Editing a nanobody against a colicin E3-like ribonuclease domain

The target is the colicin E3-like ribonuclease domain-containing protein of Carbonactinospora thermoautotrophica.

Target sequence: MVAFGQKGDQARPKRKPKKPQQERVWNCSPGESDVWQDLKPYKRGWKTDGRGNFYQWDYRHNDIEMWEKRGSRLYHVGSVDPENGDLYKGPKHKPMRLPW

Starting nanobody, numbered sequentially along the chain: QVQLVESGGGLVQPGGSLRLSCAASGIISDFYPMGWYRQAPGKQRELVARSIGDDYTDYADSVKGRFTISRDNDKSTVYLQMNSLKPEDTAVYYCNILLYRNVFEPASESWGQGTQVTVSS

Structure prediction before any mutation:
Amino acid sequence: MVAFGQKGDQARPKRKPKKPQQERVWNCSPGESDVWQDLKPYKRGWKTDGRGNFYQWDYRHNDIEMWEKRGSRLYHVGSVDPENGDLYKGPKHKPMRLPW
Amino acid sequence: QVQLVESGGGLVQPGGSLRLSCAASGIISDFYPMGWYRQAPGKQRELVARSIGDDYTDYADSVKGRFTISRDNDKSTVYLQMNSLKPEDTAVYYCNILLYRNVFEPASESWGQGTQVTVSS
């Protein structure tokens, strides 16, 4: 299992991958994901766990993107396995202001 | 459970430098947030610096430009390079890891025992 932060500048040397980030595309829709269905609805299509974390479905990989709210911003925590709910991939997106 | 082993604290003159190290045992992924907090006598513990994977770092305003957090490429080890130290940096520095395992479980935290940094004016 391997973790990553937000994408950096392309000129910076990359770490030798012990095990590369998984480039998995899941064969799963939101309606087929018990994980996604069990998360609580929030605003504008976002979901929440009621603990300060917020979730979007990632149609590109068919997984779930997990974000942590800190003040007025969301910080990307990583990607969630849509079949079992495990955090399986690290952060890759820059922080954003609240989208609601 | 993850154990954190801190080192590198000590006594230094103002303007000096120290490098703190924190190694996590039992960790199998390097994307969990790891970082440094500090607590001075009579004050609340505060975030100093946090690293998530390779690309995201977060610093307290009071240390920006002076402190640098970094991670070892092959280990769950985090470092804090502290330059231009000031007396107000005197505190116990704690290493922390935040483990997000599953969306239906609370995240778990582990803390080191702390390492004393003293900047004597």

All structures and effects on binding here are computed by a model rather than measured.

The first variant is N102Y, and predicted binding deteriorates sharply against the starting design, our initial reference. In the binder's CDR3 loop, N102 hydrogen-bonds to target D86 and to the backbone of target N84 and G85. With tyrosine there, the model finds no reliable binding pose. A large ring probably cannot reproduce the close polar fit of the small amide.

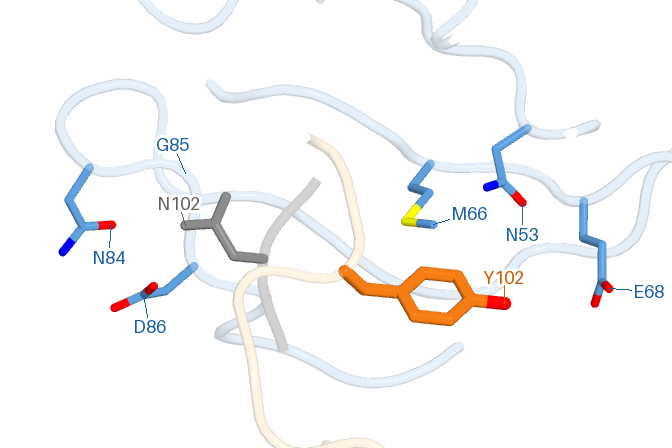
N102Y near target N84, G85 and D86, with the old side chain in gray, the new one in orange and target residues in blue. Each close-up shows one of several predicted models, with close polar atoms joined by dashes; only those that persist from model to model count as bonds in the text.

One would expect the D55Y variant to bind more tightly than the reference. The CDR2 aspartate has no stable partner, whereas the tyrosine lies against target P91 and K92, whose ring and long carbon chain plausibly suit an aromatic face. The pose shifts, and binder P106 also meets target R51. This variant becomes the reference.

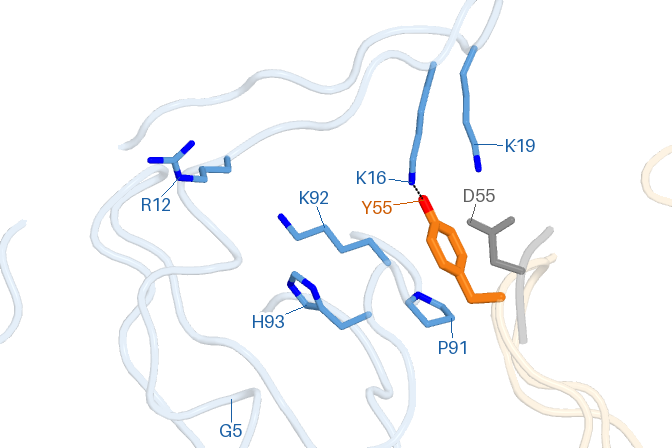
D55Y near target P91, K92 and H93.

Y100R seems, in the model, to hurt binding badly. Binder Y100 rests on target M66 and V77 and hydrogen-bonds to target E68. Arginine keeps the M66 contact and reaches target L87, but loses the hydrogen bond and brings a positive charge close to target R51, which likely repels it. The pose moves, and the salt bridge from binder R50 to target E68 goes too.

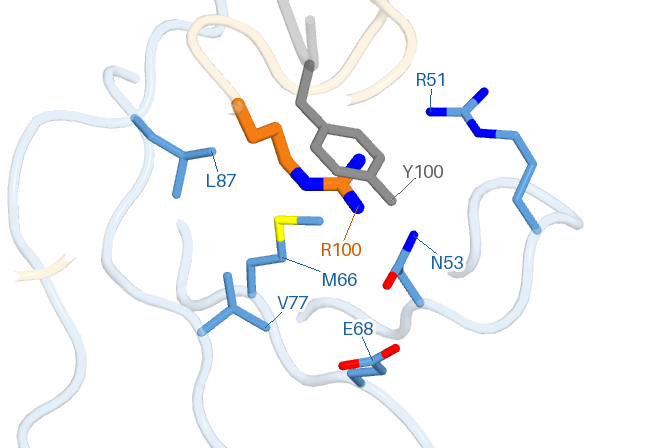
Y100R among target R51, M66, E68, V77 and L87.

If Y56L is tested, it is predicted to come out behind the reference. Binder Y56, in CDR2, touches target Y75 and P95, while leucine reaches only Y75. Elsewhere, binder Y55 gains a hydrogen bond to the backbone of target H76, but packing against target R51, R70 and K92 is lost. The cost may lie in these wider changes.

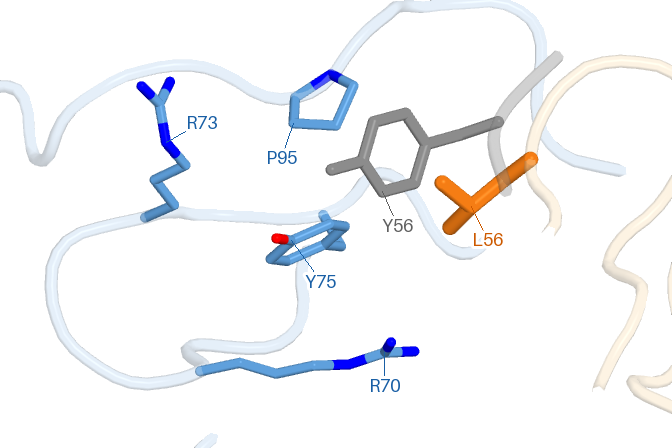
Y56L beside target Y75 and P95.

The takeaway for L98P is a steep fall in predicted binding. Binder L98 only grazes target E68, yet proline leaves the complex without a dependable pose. Proline restricts the backbone and lacks an amide hydrogen, so it may distort the base of CDR3.

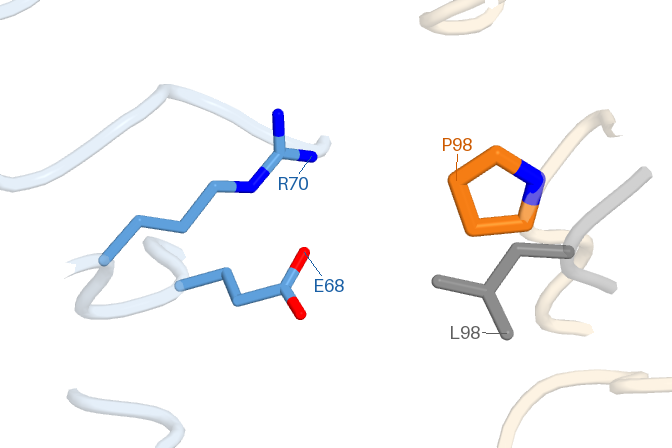
L98P with target E68 and R70.

The Y56W variant is expected to bind more weakly than the reference. Tryptophan meets target Y75 and P95 just as tyrosine does, so the partners alone do not explain the result. The pose shifts, perhaps to accommodate the larger ring.

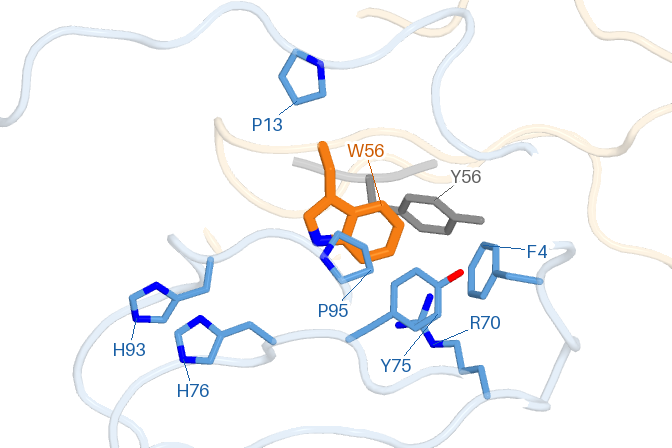
Y56W near target Y75, H76 and P95.

L98K seems not to matter for modelled binding. Lysine turns a marginal contact with target E68 into a salt bridge, while binder F31 loses contact with target Y88. Pairing charges means stripping water from both, which may cancel the benefit. The reference keeps L98.

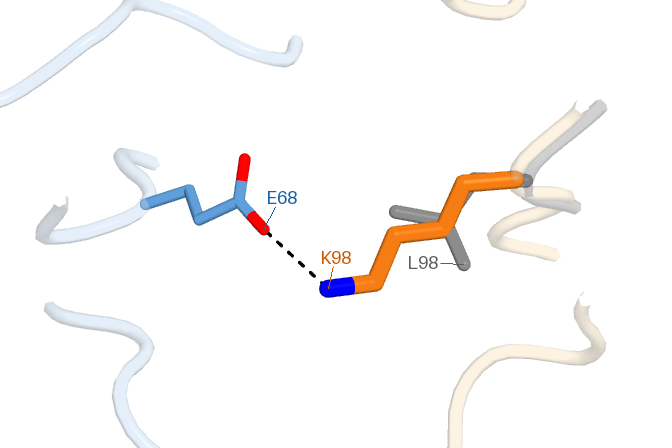
L98K beside target E68.

Put to the test, V103S is predicted to finish far behind the reference. Binder V103 nestles against target Y55 and V80, while its backbone hydrogen-bonds to target R51 and G85. Serine yields no convincing pose. It could in principle make the same backbone bonds, so the valine's nonpolar packing is probably what holds this stretch in place.

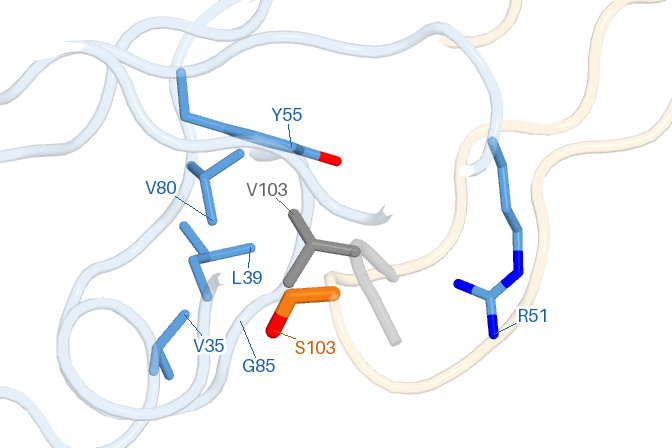
V103S among target R51, Y55, V80 and G85.

For F104L, the upshot is much weaker predicted binding. Binder F104 covers V35 and D38 on a target helix, and leucine retains only V35. As the pose shifts, binder Y56 leaves target Y75 and binder N102 loses its hydrogen bond to target G85. A hydrophobic side chain alone is apparently not enough.

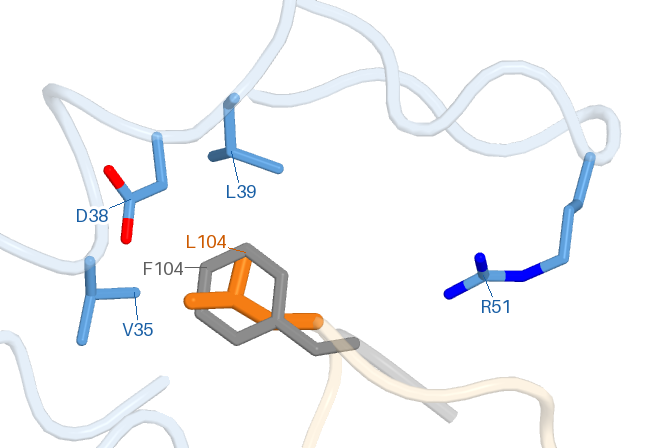
F104L beside target V35, D38 and L39.

One would expect E105S to bind far more weakly than the reference. Both residues hydrogen-bond to target R51 through their backbone, and the only contact lost is between binder P106 and that arginine. This hardly accounts for so large a drop, though the glutamate's negative charge may help attract R51.

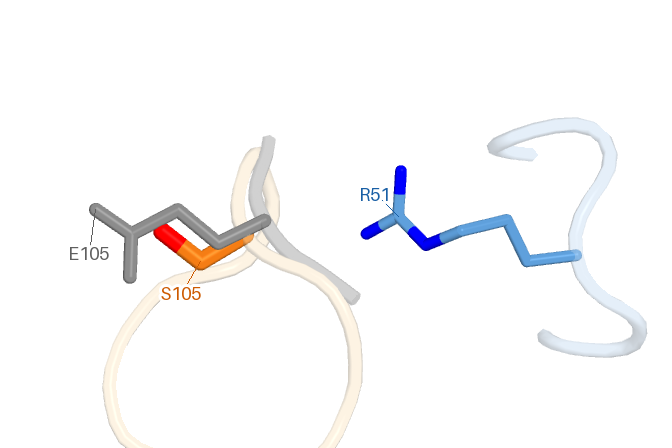
E105S next to target R51.

G53L appears to do serious harm to computed binding. Leucine packs against target P91, which the CDR2 glycine only brushes, but the pose changes: binder Y55 comes off target P91 and K92, and binder P106 off target R51. The loop may depend on glycine's small size or backbone freedom.

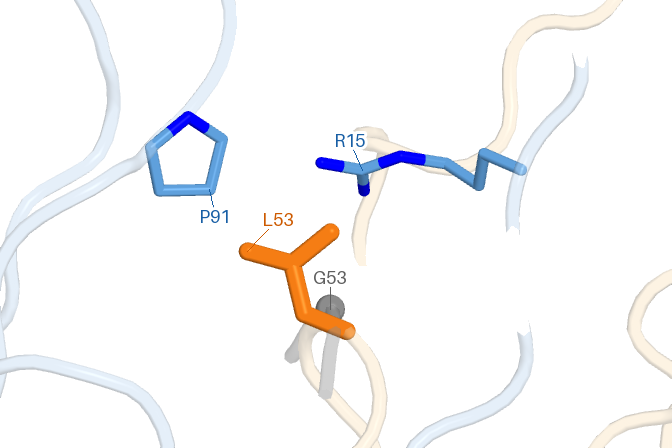
G53L near target R15 and P91, with the old binder laid onto the new pose.

In a test, Y55N would be expected to trail the reference. Asparagine at this binder position hydrogen-bonds to the backbone of target P91 but gives up the tyrosine's packing on target P91 and K92. Together with the original aspartate, it suggests that a broad ring serves this patch better than a short polar group.

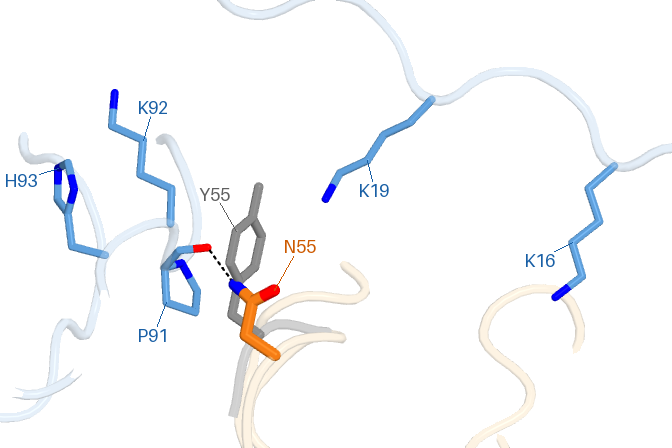
Y55N near target P91, K92 and H93.

The takeaway for F104I is that predicted binding deteriorates greatly. Where phenylalanine sits on target V35 and D38, isoleucine gives no trustworthy pose. Two aliphatic replacements have now fared poorly, which points to a need for the ring's reach and flat shape.

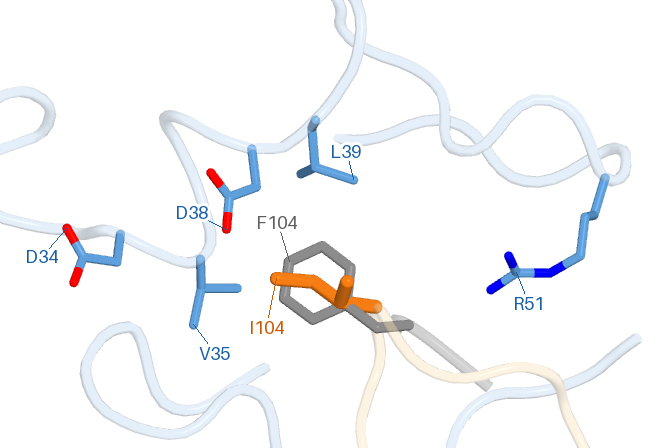
F104I with target V35, D38 and L39.

Compared with the reference, Y56G is expected to bind more tightly. Glycine gives up nearly all of the tyrosine's contact with target Y75 and P95. Binder F31 moves from target Y88 to target P91, which binder Y55 releases. These contacts do not clearly explain the gain, but since leucine and tryptophan both did worse than tyrosine, glycine's flexibility may be what lets CDR2 settle. The reference now carries D55Y+Y56G.

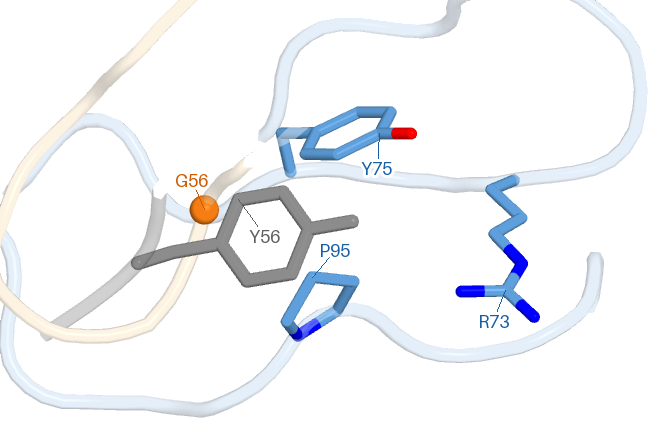
Y56G beside target R73, Y75 and P95.

P33L seems to hurt predicted binding severely. The CDR1 proline has no lasting contact with the target, and leucine scarcely reaches target E68. Other contacts rearrange: some form, but binder F31, R50 and Y55 lose their packing on target P91, R70 and K94, respectively. Proline may act indirectly, by holding the loop's shape.

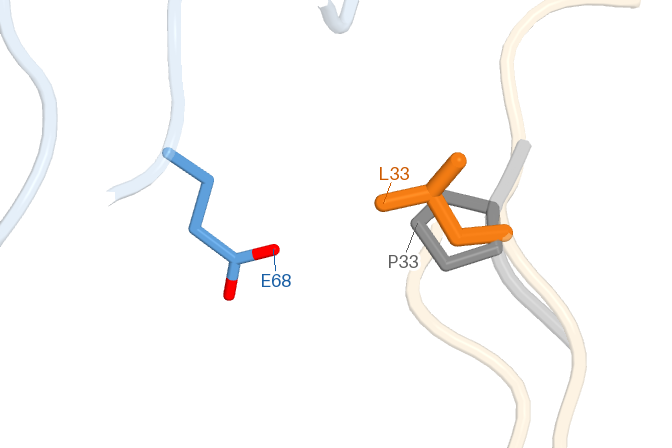
P33L with target E68.

If T57A is tested, the model expects it to land far behind the reference. Binder T57 makes only glancing contact with target Y75, and alanine makes no steady contact, so the interface offers little explanation. The branched threonine might support the strand leaving CDR2.

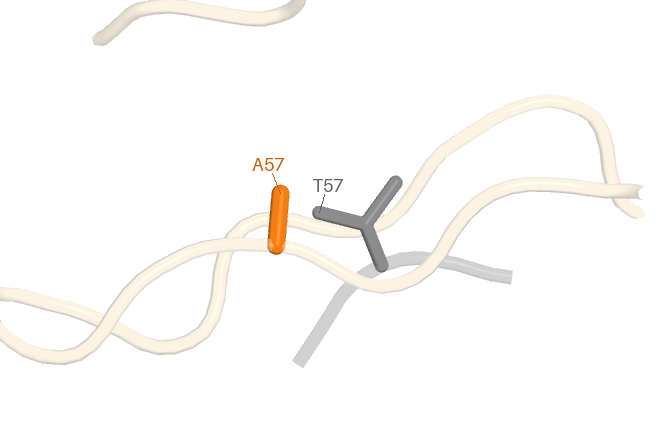
T57A, with no target residue close enough to be drawn.

For G53Y, the verdict is a large loss of predicted binding. Tyrosine, like glycine, only skims target P91. The pose shifts, binder R50 loses its salt bridge to target E68 and its packing on target R70, and binder Y55 leaves target H93. As with leucine, bulk here seems to displace useful neighbours.

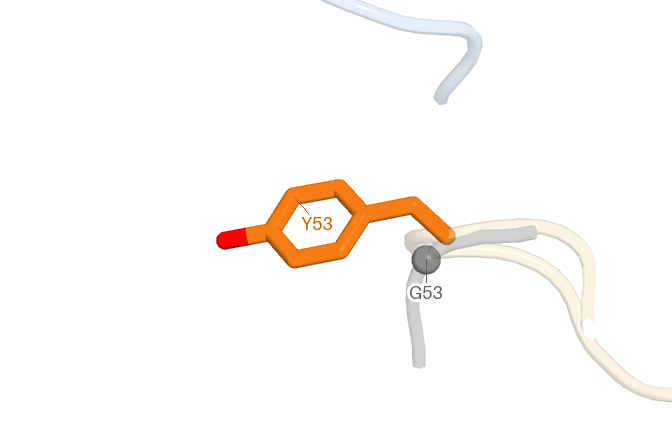
G53Y, with the old binder laid onto the new pose and no target residue near enough to be drawn.

One would expect N102Y, made this time on the D55Y+Y56G reference, to bind much more weakly. Again no reliable pose emerges once the asparagine that bonds to target N84, G85 and D86 is replaced. The CDR2 edits evidently do not compensate.

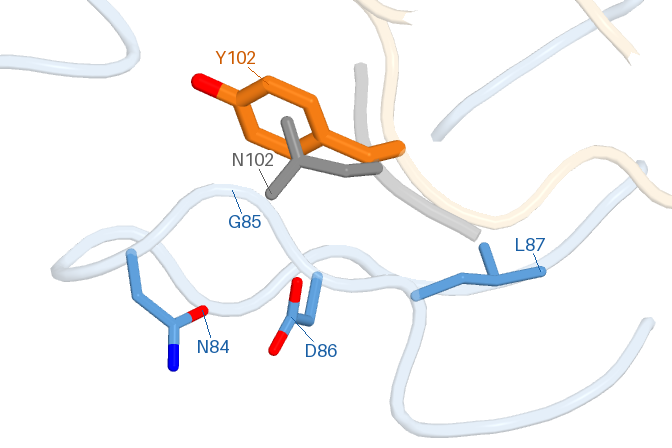
N102Y near target N84, G85, D86 and L87, with the variant laid onto the earlier design's pose.

The best design overall is D55Y+Y56G, which has a confidently modelled interface and is predicted to bind far better than the start.

Final sequence: QVQLVESGGGLVQPGGSLRLSCAASGIISDFYPMGWYRQAPGKQRELVARSIGDYGTDYADSVKGRFTISRDNDKSTVYLQMNSLKPEDTAVYYCNILLYRNVFEPASESWGQGTQVTVSS

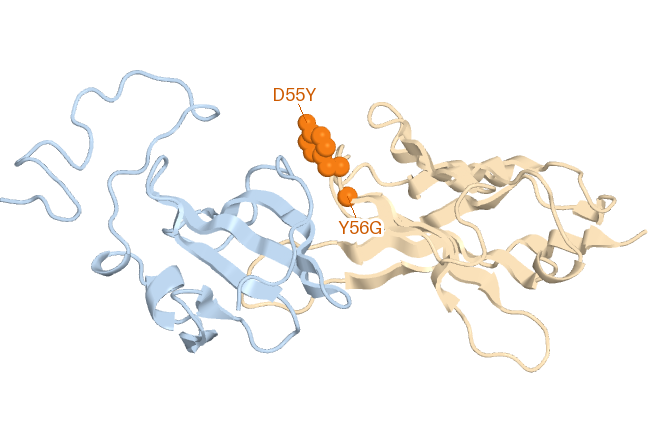
The whole final complex, with the target in pale blue, the binder in pale orange and the changes from D55Y+Y56G as orange spheres.

The predictions favor a binder that keeps its CDR3 contacts intact. That means tyrosine at 100 for target M66, V77 and E68, a small amide at 102 for the target's N84 to D86 loop, and nonpolar valine at 103 for target Y55 and V80. It also means an aromatic ring at 104 for target V35, D38 and L39, and glutamate at 105 near target R51.

In CDR2, they favor tyrosine at 55, which ends up against target K92, H93 and K94, with glycines at 53 and 56. Binder F31, R50 and I52 also line the interface, though they were never varied. The changes to avoid are bulk at binder 53 or 102, arginine at 100, serine at 103 or 105, aliphatic substitutes at 104 and proline at 98. Binder P33 and T57 are also best kept, although they hardly touch the target.